# Mutating a minibinder against a cobalamin biosynthesis protein

The starting design is a 72-residue minibinder that rests its first and third helices against its target, a cobalamin biosynthesis protein from Pseudomonadota.

Target sequence: MKIALGIGCDRGTPAETIAQAVVEALTLARVDLADVASVASITLKADEPGLLVLAAQRGWDIVFYRPDELAAVPVPNPSEVVRRYTGTPSVSEAAALLAAEADDGAPALLVEKHKFRGTDGRSATVSIACCAELS

Starting binder sequence: GKARLLRMAAMSSDFFRDMYEEKGDPKYKRKSEQLKREGEEVEANDDLTDEQIAAKYQYFLDELYDVAFNGN

Predicted complex (target, then binder):
């Protein structure tokens, strides 16, 4: 099964915190790290060191979507307040769905939002979308 | 400058007030009130250096974006 990860995080979240959020989300979805076909986030996170370190460690090329691209994606857990202040009502869910759609036509969320908070109080959120097979 | 910092502080406080109205969780109201007080302290302080202004701007921005981009 091909899956896509959508990732949000606090500023300065360490790579190990993001990695743990990913591992926990994969466990909830009953999929493996090897099933990860794509990883995405929002352009405002493109310079997050922890995210970039994790991408280098895993050999991932992370796709960063603009707020307007994310805002076009229907998600189960939107926030109108977040949309008003940032331009998108969702980051992790929308990023996962967009990345899964770019791979294959009809994606679905396996994990809507899984959050992990590290010992320094900083958190990461992971959404997982499956790349639905066309029949 | 300081005017831009004060606008960012107000925006951050307003964001948490609006999140409280949307979600109902009292933590957002407390955070909004905290950021409003911090903005008033910035406004009253005529001795901030440019480096301090930049650091405080980043602080207010991070408070907003951490919630906005992390699971909301």
């Amino acid at each position: 099964m091909k899956i896509a990860l959508g990732i949000g995080c606090d500023r300065g979240t360490p790579a190990e915190t993001i990695a743990q959020a990913v591992v926990e989300a994969l466990t909830l979805a009953r999929v493996d790290l090897a099933d990860v076909a794509s990883v995405a986030s929002i352009t405002l996170k493109a310079d997050e060191p922890g995210l970039l370190v994790l991408a280098a460690q895993r050999g991932w090329d992370i796709v960063f979507y603009r707020p307007d691209e994310l805002a076009a994606v229907p998600v189960p857990n939107p926030s109108e307040v977040v949309r008003r202040y940032t331009g998108t009502p969702s980051v992790s869910e929308a990023a996962a769905l967009l990345a899964a759609e770019a791979d294959d036509g009809a994606p679905a969320l396996l994990v809507e939002k899984h959050k992990f908070r590290g010992t320094d109080g900083r958190s990461a959120t992971v959404s997982i979308a499956c790349c639905a097979e066309l029949s | 400058g300081k005017a831009r910092l004060l606008r960012m502080a107000a925006m951050s406080s307003d964001f948490f007030r609006d999140m409280y109205e949307e979600k109902g969780d009292p933590k957002y109201k407390r955070k909004s009130e905290q950021l409003k007080r911090e903005g008033e302290e910035v406004e009253a302080n005529d001795d901030l250096t440019d480096e301090q202004i930049a650091a405080k701007y980043q602080y207010f921005l991070d408070e907003l974006y951490d919630v906005a981009f992390n699971g909301n």

On binder helix 1, Met11, Phe15, Asp18, Met19 and Glu22 line the target helix that carries Val81, Arg84 and Tyr85. Binder helix 3 runs past target Asp10 and Arg11 and reaches a largely nonpolar patch around target Leu44.

All structures here are computed, and the effect of each mutation is inferred from the modelled interface, not measured. Each variant is compared with the baseline, the best design up to that point.

## D14T, D18E and N70D

Problem: What happens when D14T and D18E in helix 1 are combined with N70D at the end of helix 3?

Solution: The combination is predicted to be strongly deleterious, leaving no reliable binding pose. In the baseline, binder Asp14 and Asp18 hydrogen-bond to target Tyr85, Asp18 forms a salt bridge with target Arg84, and binder Asn70 hydrogen-bonds to target Asp10. An aspartate at 70 may repel that acidic partner, though the three effects cannot be separated.

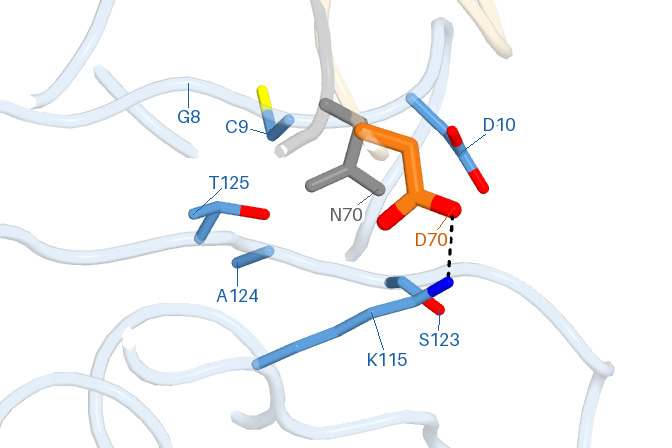
N70D near target Cys9, Asp10 and Thr125, with the old side chain gray, the new one orange and target residues blue. In every panel, a dashed line is a polar contact in that particular model; only those that persist from model to model count as bonds in the text.

## E22I, L64M and A68I

Problem: How does the binder fare with E22I in helix 1 and L64M and A68I in helix 3?

Solution: These mutations are expected to hurt badly, and the binder's placement becomes uncertain. Binder Glu22 normally hydrogen-bonds to target Ser79 and the backbone of target Glu80 and Val81, which an isoleucine side chain cannot do. The other mutations may also disturb the fit of binder Leu64 against target Tyr85 and binder Ala68 against target Val82.

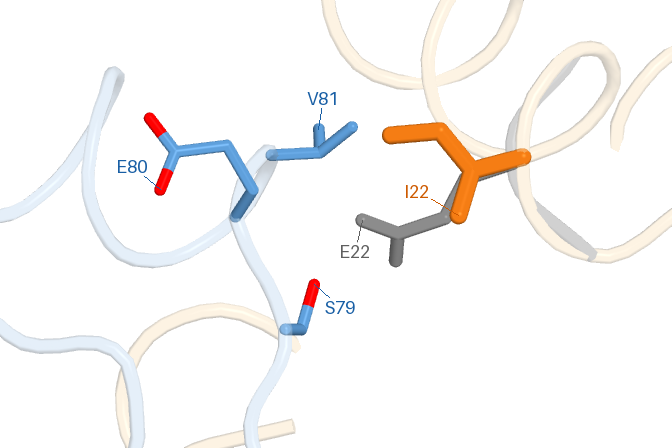
E22I laid onto the earlier design's pose, beside target Ser79, Glu80 and Val81.

## N70K

Problem: What does N70K, which adds a long, positive side chain, do alone?

Solution: It is predicted to be strongly deleterious, with no dependable pose. The small amide of binder Asn70 tucks against target Cys9, Ser123 and Ala124, hydrogen-bonding to target Asp10, Thr125 and nearby strand backbone. Lysine complements the aspartate's charge, but probably lacks the size and bonding geometry that this site favors.

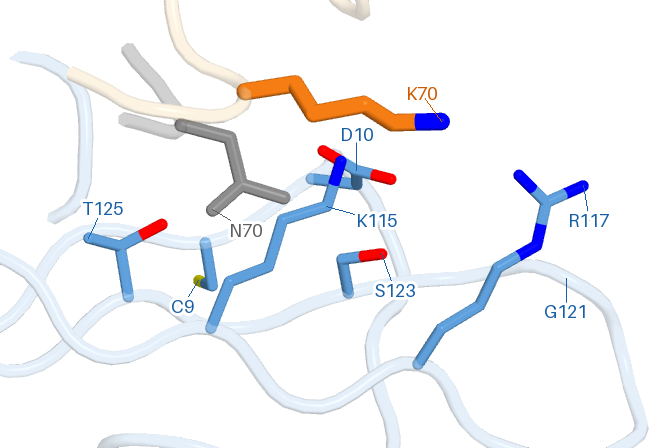
N70K among target residues including Cys9, Asp10, Lys115, Ser123 and Thr125.

## D66N

Problem: D66N turns an acid in helix 3 into an amide. What follows?

Solution: The mutation is predicted to be beneficial and enters the baseline. Binder Asp66 lies against target Asp10, bringing like charges together. Asn66 keeps that contact and the hydrogen bond to the backbone of target Arg11, while binder Gln58 gains contact with the same arginine. The likely advantage is relief of repulsion with little change in shape.

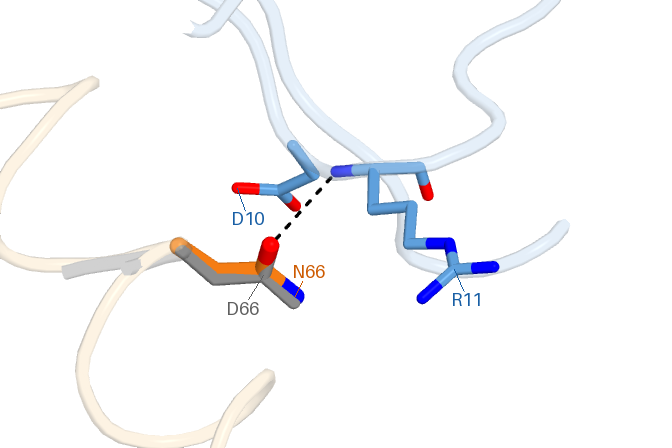
D66N beside target Asp10 and Arg11.

## D62W, F69N and N70Y

Problem: What is the effect of D62W, F69N and N70Y, all in helix 3?

Solution: Together they are expected to hurt greatly, and no trustworthy pose emerges. Tryptophan cannot reproduce binder Asp62's salt bridge with target Arg11. Asparagine puts a polar group where binder Phe69 meets target Ile42 and Leu44, and tyrosine may be too large to replace binder Asn70. Any of these could contribute.

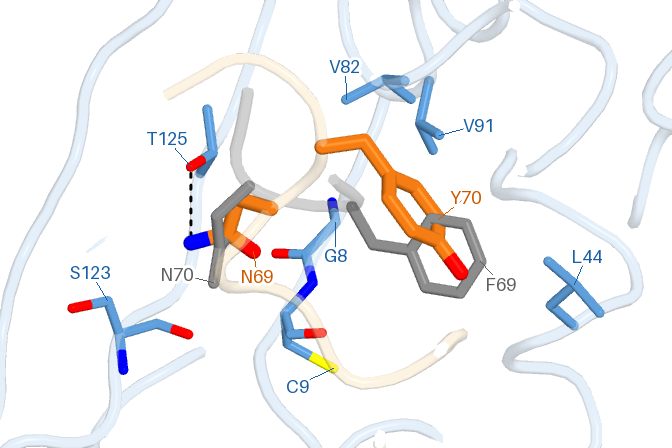
F69N and N70Y with target residues including Cys9, Leu44, Val91 and Thr125.

## F69I

Problem: How does F69I, which trades a ring for a branched aliphatic side chain, affect the design?

Solution: It is expected to help, and is carried forward with D66N. Binder Ile69 retains phenylalanine's contacts with target Ile42, Leu44, Lys45 and Thr86 and also reaches target Val91. Nearby, binder Tyr65 gains a hydrogen bond to the backbone of target Tyr85. The smaller hydrophobic group seems to fit this patch more comfortably.

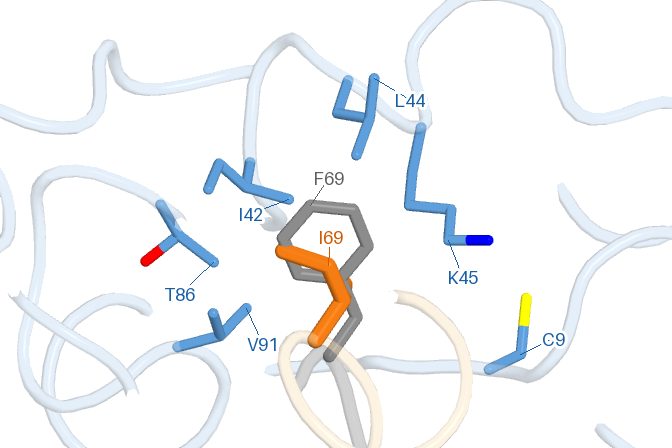
F69I with target Ile42, Leu44, Lys45, Thr86 and Val91.

## F15H, E22K and L64E

Problem: What comes of F15H and E22K in helix 1 with L64E in helix 3?

Solution: The variant is predicted to be highly deleterious and cannot be placed with confidence. In the baseline, binder Phe15 covers target Val81, Val82 and Tyr85, and binder Leu64 touches that same tyrosine. Both become more polar, while binder position 22 loses its hydrogen-bond acceptors and reverses charge. Each is a plausible cost.

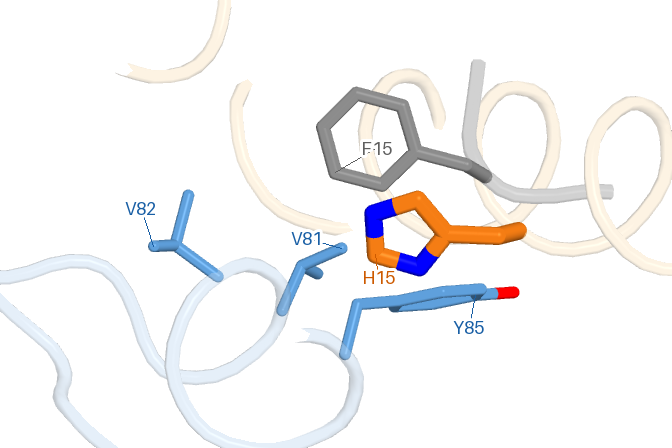
F15H laid onto the earlier design's pose, with target Val81, Val82 and Tyr85.

## D62S, N66M and I69L

Problem: How does helix 3 take to D62S, N66M and I69L?

Solution: The set is expected to hurt severely, leaving the pose unresolved. Binder Asp62 and Asn66 normally hold target Arg11 by its charge and its backbone, respectively, and losing both polar groups may be costly. I69L is a milder change at the nonpolar patch, but its own effect is not isolated.

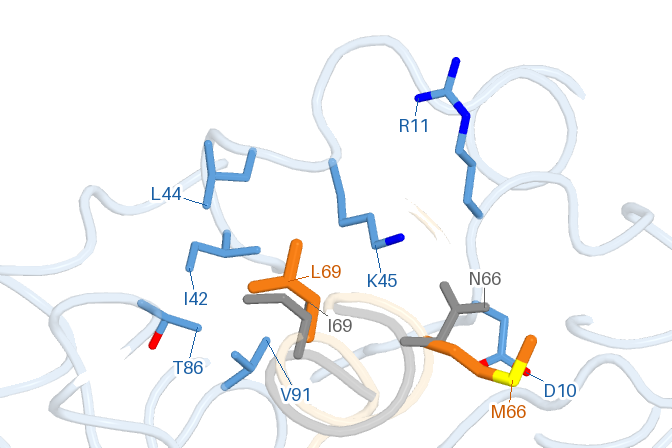
I69L and N66M with target residues including Asp10, Arg11, Leu44 and Val91.

## E22Q, Y65F and G71I

Problem: What if E22Q and Y65F accompany G71I in the binder's tail?

Solution: This is predicted to be strongly deleterious, with no convincing pose. Binder position 22 loses its charge near target Ser79. Binder Tyr65, which touches target Thr86 and hydrogen-bonds to the backbone of target Tyr85, loses its hydroxyl. Isoleucine may also restrict binder position 71, whose backbone bonds to target Lys113. Which change matters most is unclear.

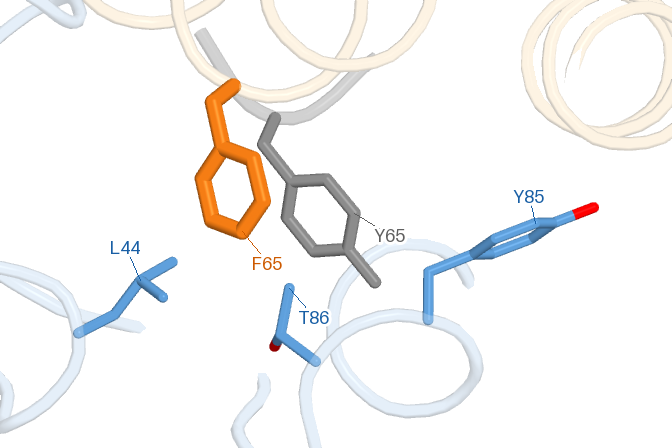
Y65F laid onto the earlier design's pose, near target Leu44, Tyr85 and Thr86.

## L64Q

Problem: What does the polar substitution L64Q do by itself?

Solution: It is expected to hurt greatly. Binder Gln64 still touches target Tyr85, but that tyrosine loses its contact with binder Met11 and its hydrogen bond to binder Asp18. Binder Phe15 also parts from target Val82, although binder Tyr65 gains target Lys45. A nonpolar residue at 64 may support the whole cluster around the target's ring.

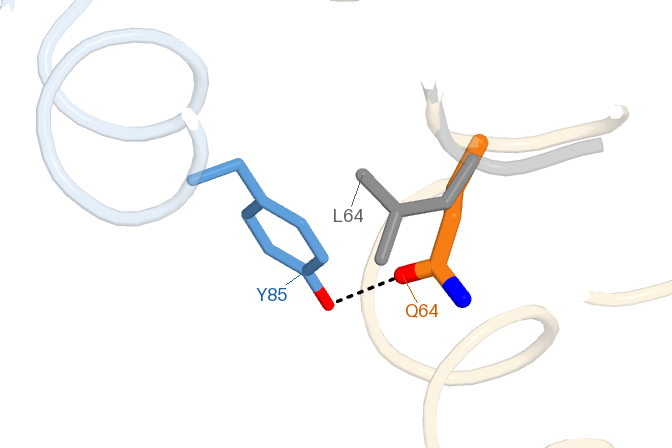
L64Q beside target Tyr85.

## L64F

Problem: What does the aromatic substitution L64F do at the same position?

Solution: It is predicted to be neutral, so the baseline keeps leucine. Binder Phe64 preserves the contact with target Tyr85. Binder Tyr65 trades target Tyr85 and Thr86 for Leu44, while binder Lys23 and Asn70 gain hydrogen bonds to the backbone of target Pro78 and Cys9, respectively. Gains and losses appear to balance.

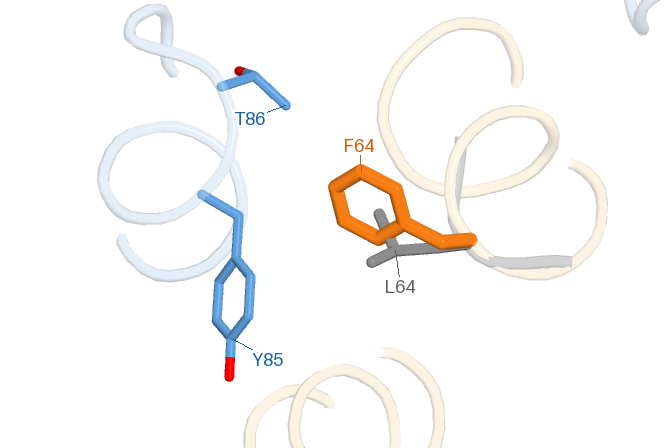
L64F beside target Tyr85 and Thr86.

## E22L

Problem: How does E22L, from acidic to hydrophobic in helix 1, fare alone?

Solution: It is predicted to be strongly deleterious, and no reliable pose remains. Binder Glu22 bonds to target Ser79 and to the backbone at the start of the target helix, where exposed NH groups generally favor a negative acceptor. Leucine cannot cap a helix this way, which may also explain why the other variants altering position 22 fare poorly.

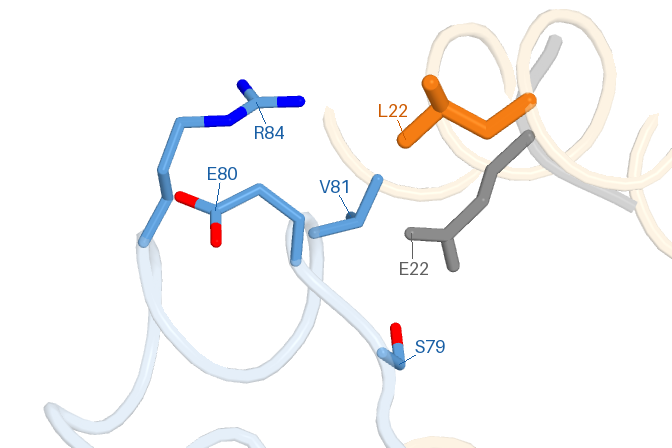
E22L laid onto the earlier design's pose, with target Ser79, Glu80, Val81 and Arg84.

## D14N, L64F and I69F

Problem: What results from combining D14N and L64F with the reversion I69F?

Solution: The combination is expected to hurt. Binder Asn14 makes a backbone hydrogen bond to target Tyr85, which Asp14 only grazes in the baseline, and binder Phe64 stays against that ring. Binder Phe69 loses target Val91, and binder Tyr65 leaves target Tyr85 and Thr86 for Arg11. The reversion is a reasonable suspect, given the predicted benefit of F69I alone.

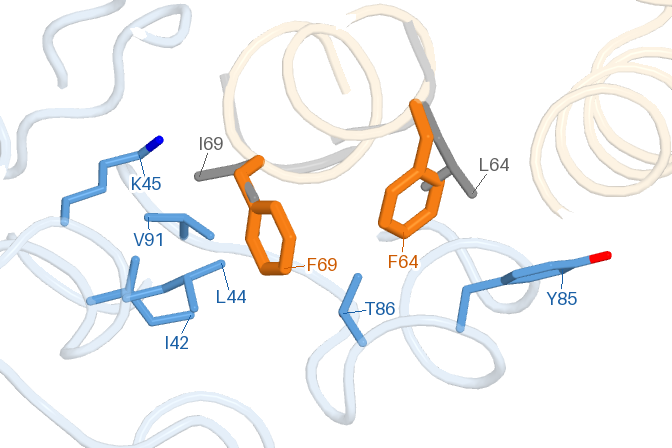
I69F and L64F with target residues including Ile42, Leu44, Tyr85 and Val91.

## K56H, L64F and I69L

Problem: What do K56H, L64F and I69L do together in helix 3?

Solution: They are predicted to be beneficial, and all three join the baseline. Binder position 56 has no stable target contact before or after. Binder Phe64 stays on target Tyr85, and binder Leu69 keeps target Leu44, Lys45, Thr86 and Val91 but loses Ile42. Binder Tyr65 shifts to target Leu44 and binder Asn70 bonds to the backbone of target Cys9, as with L64F alone. The contacts do not clearly explain the gain, and no single mutation can take the credit.

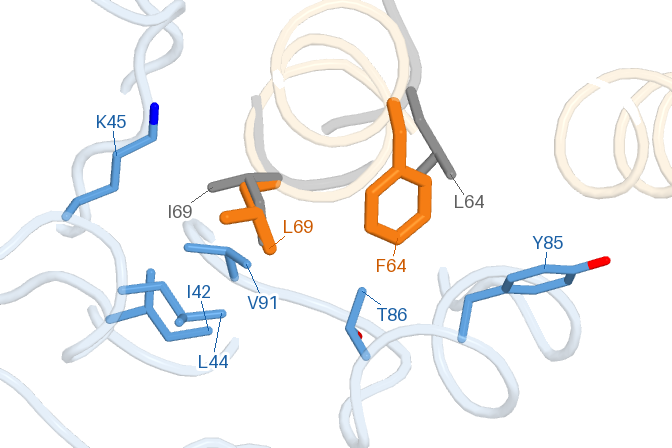
I69L and L64F with target residues including Ile42, Leu44, Tyr85 and Val91.

## D18N

Problem: D18N turns an acid in helix 1 into an amide. What follows?

Solution: The mutation is predicted to be deleterious. Binder Asn18 still touches target Val81 and hydrogen-bonds to target Tyr85, but loses the salt bridge with target Arg84 and its packing against the tyrosine. Binder Phe15 also loses its backbone hydrogen bond to that tyrosine. Negative charge is probably useful here because it faces a positive partner.

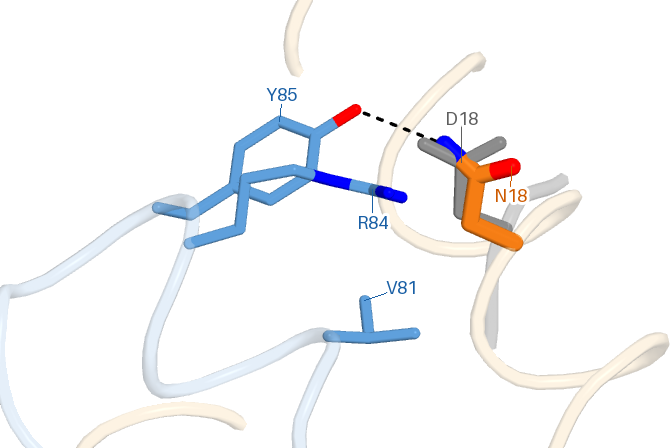
D18N with target Val81, Arg84 and Tyr85.

## N66K

Problem: What happens when N66K places a positive charge in helix 3?

Solution: It is expected to hurt, so asparagine stays. Binder Lys66 only brushes target Asp10 and lacks the hydrogen bond to the backbone of target Arg11. Binder Leu69 loses target Lys45, and binder Asn70 loses target Gly8 and its bond to the Ser123 backbone. A short, hydrogen-bonding side chain seems to matter more here than an opposite charge.

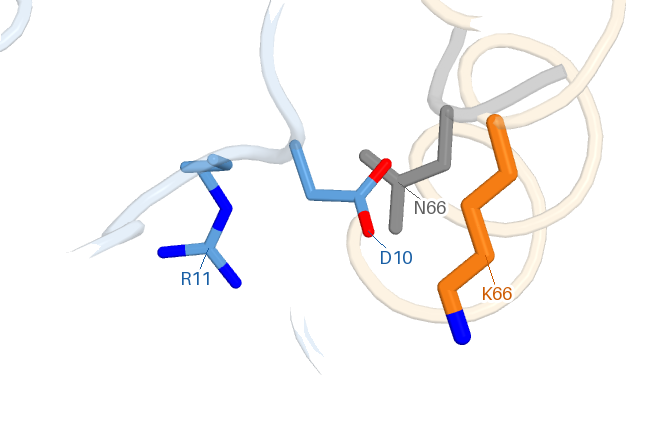
N66K beside target Asp10 and Arg11.

## The design with K56H, L64F, D66N and F69L

The best design overall carries these four mutations, which together are predicted to be strongly beneficial relative to the start.

Final binder sequence: GKARLLRMAAMSSDFFRDMYEEKGDPKYKRKSEQLKREGEEVEANDDLTDEQIAAHYQYFLDEFYNVALNGN

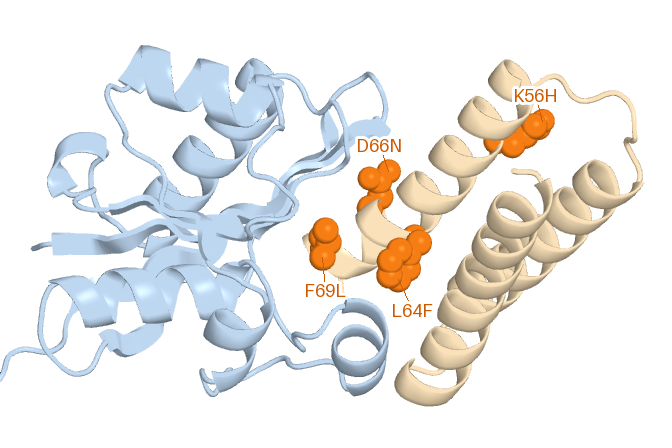
The final complex, with the target pale blue, the binder pale orange and side chains that differ from the start as orange spheres.

## What this target wants from a binder

Along the target helix, the predictions favor binder Glu22 as a cap and binder Asp18 opposite target Arg84. They also favor nonpolar cover for target Tyr85, supplied by binder Met11, Phe15 and either leucine or phenylalanine at 64.

On binder helix 3, they favor a neutral amide at 66, a branched aliphatic side chain at 69, and asparagine at 70 to bond with the target's strands. Binder Asp62 keeps its salt bridge with target Arg11, though its contribution is never tested alone.

The predictions argue against removing the acids at binder positions 18 and 22, making 64 polar, or placing an acid or a long lysine beside target Asp10.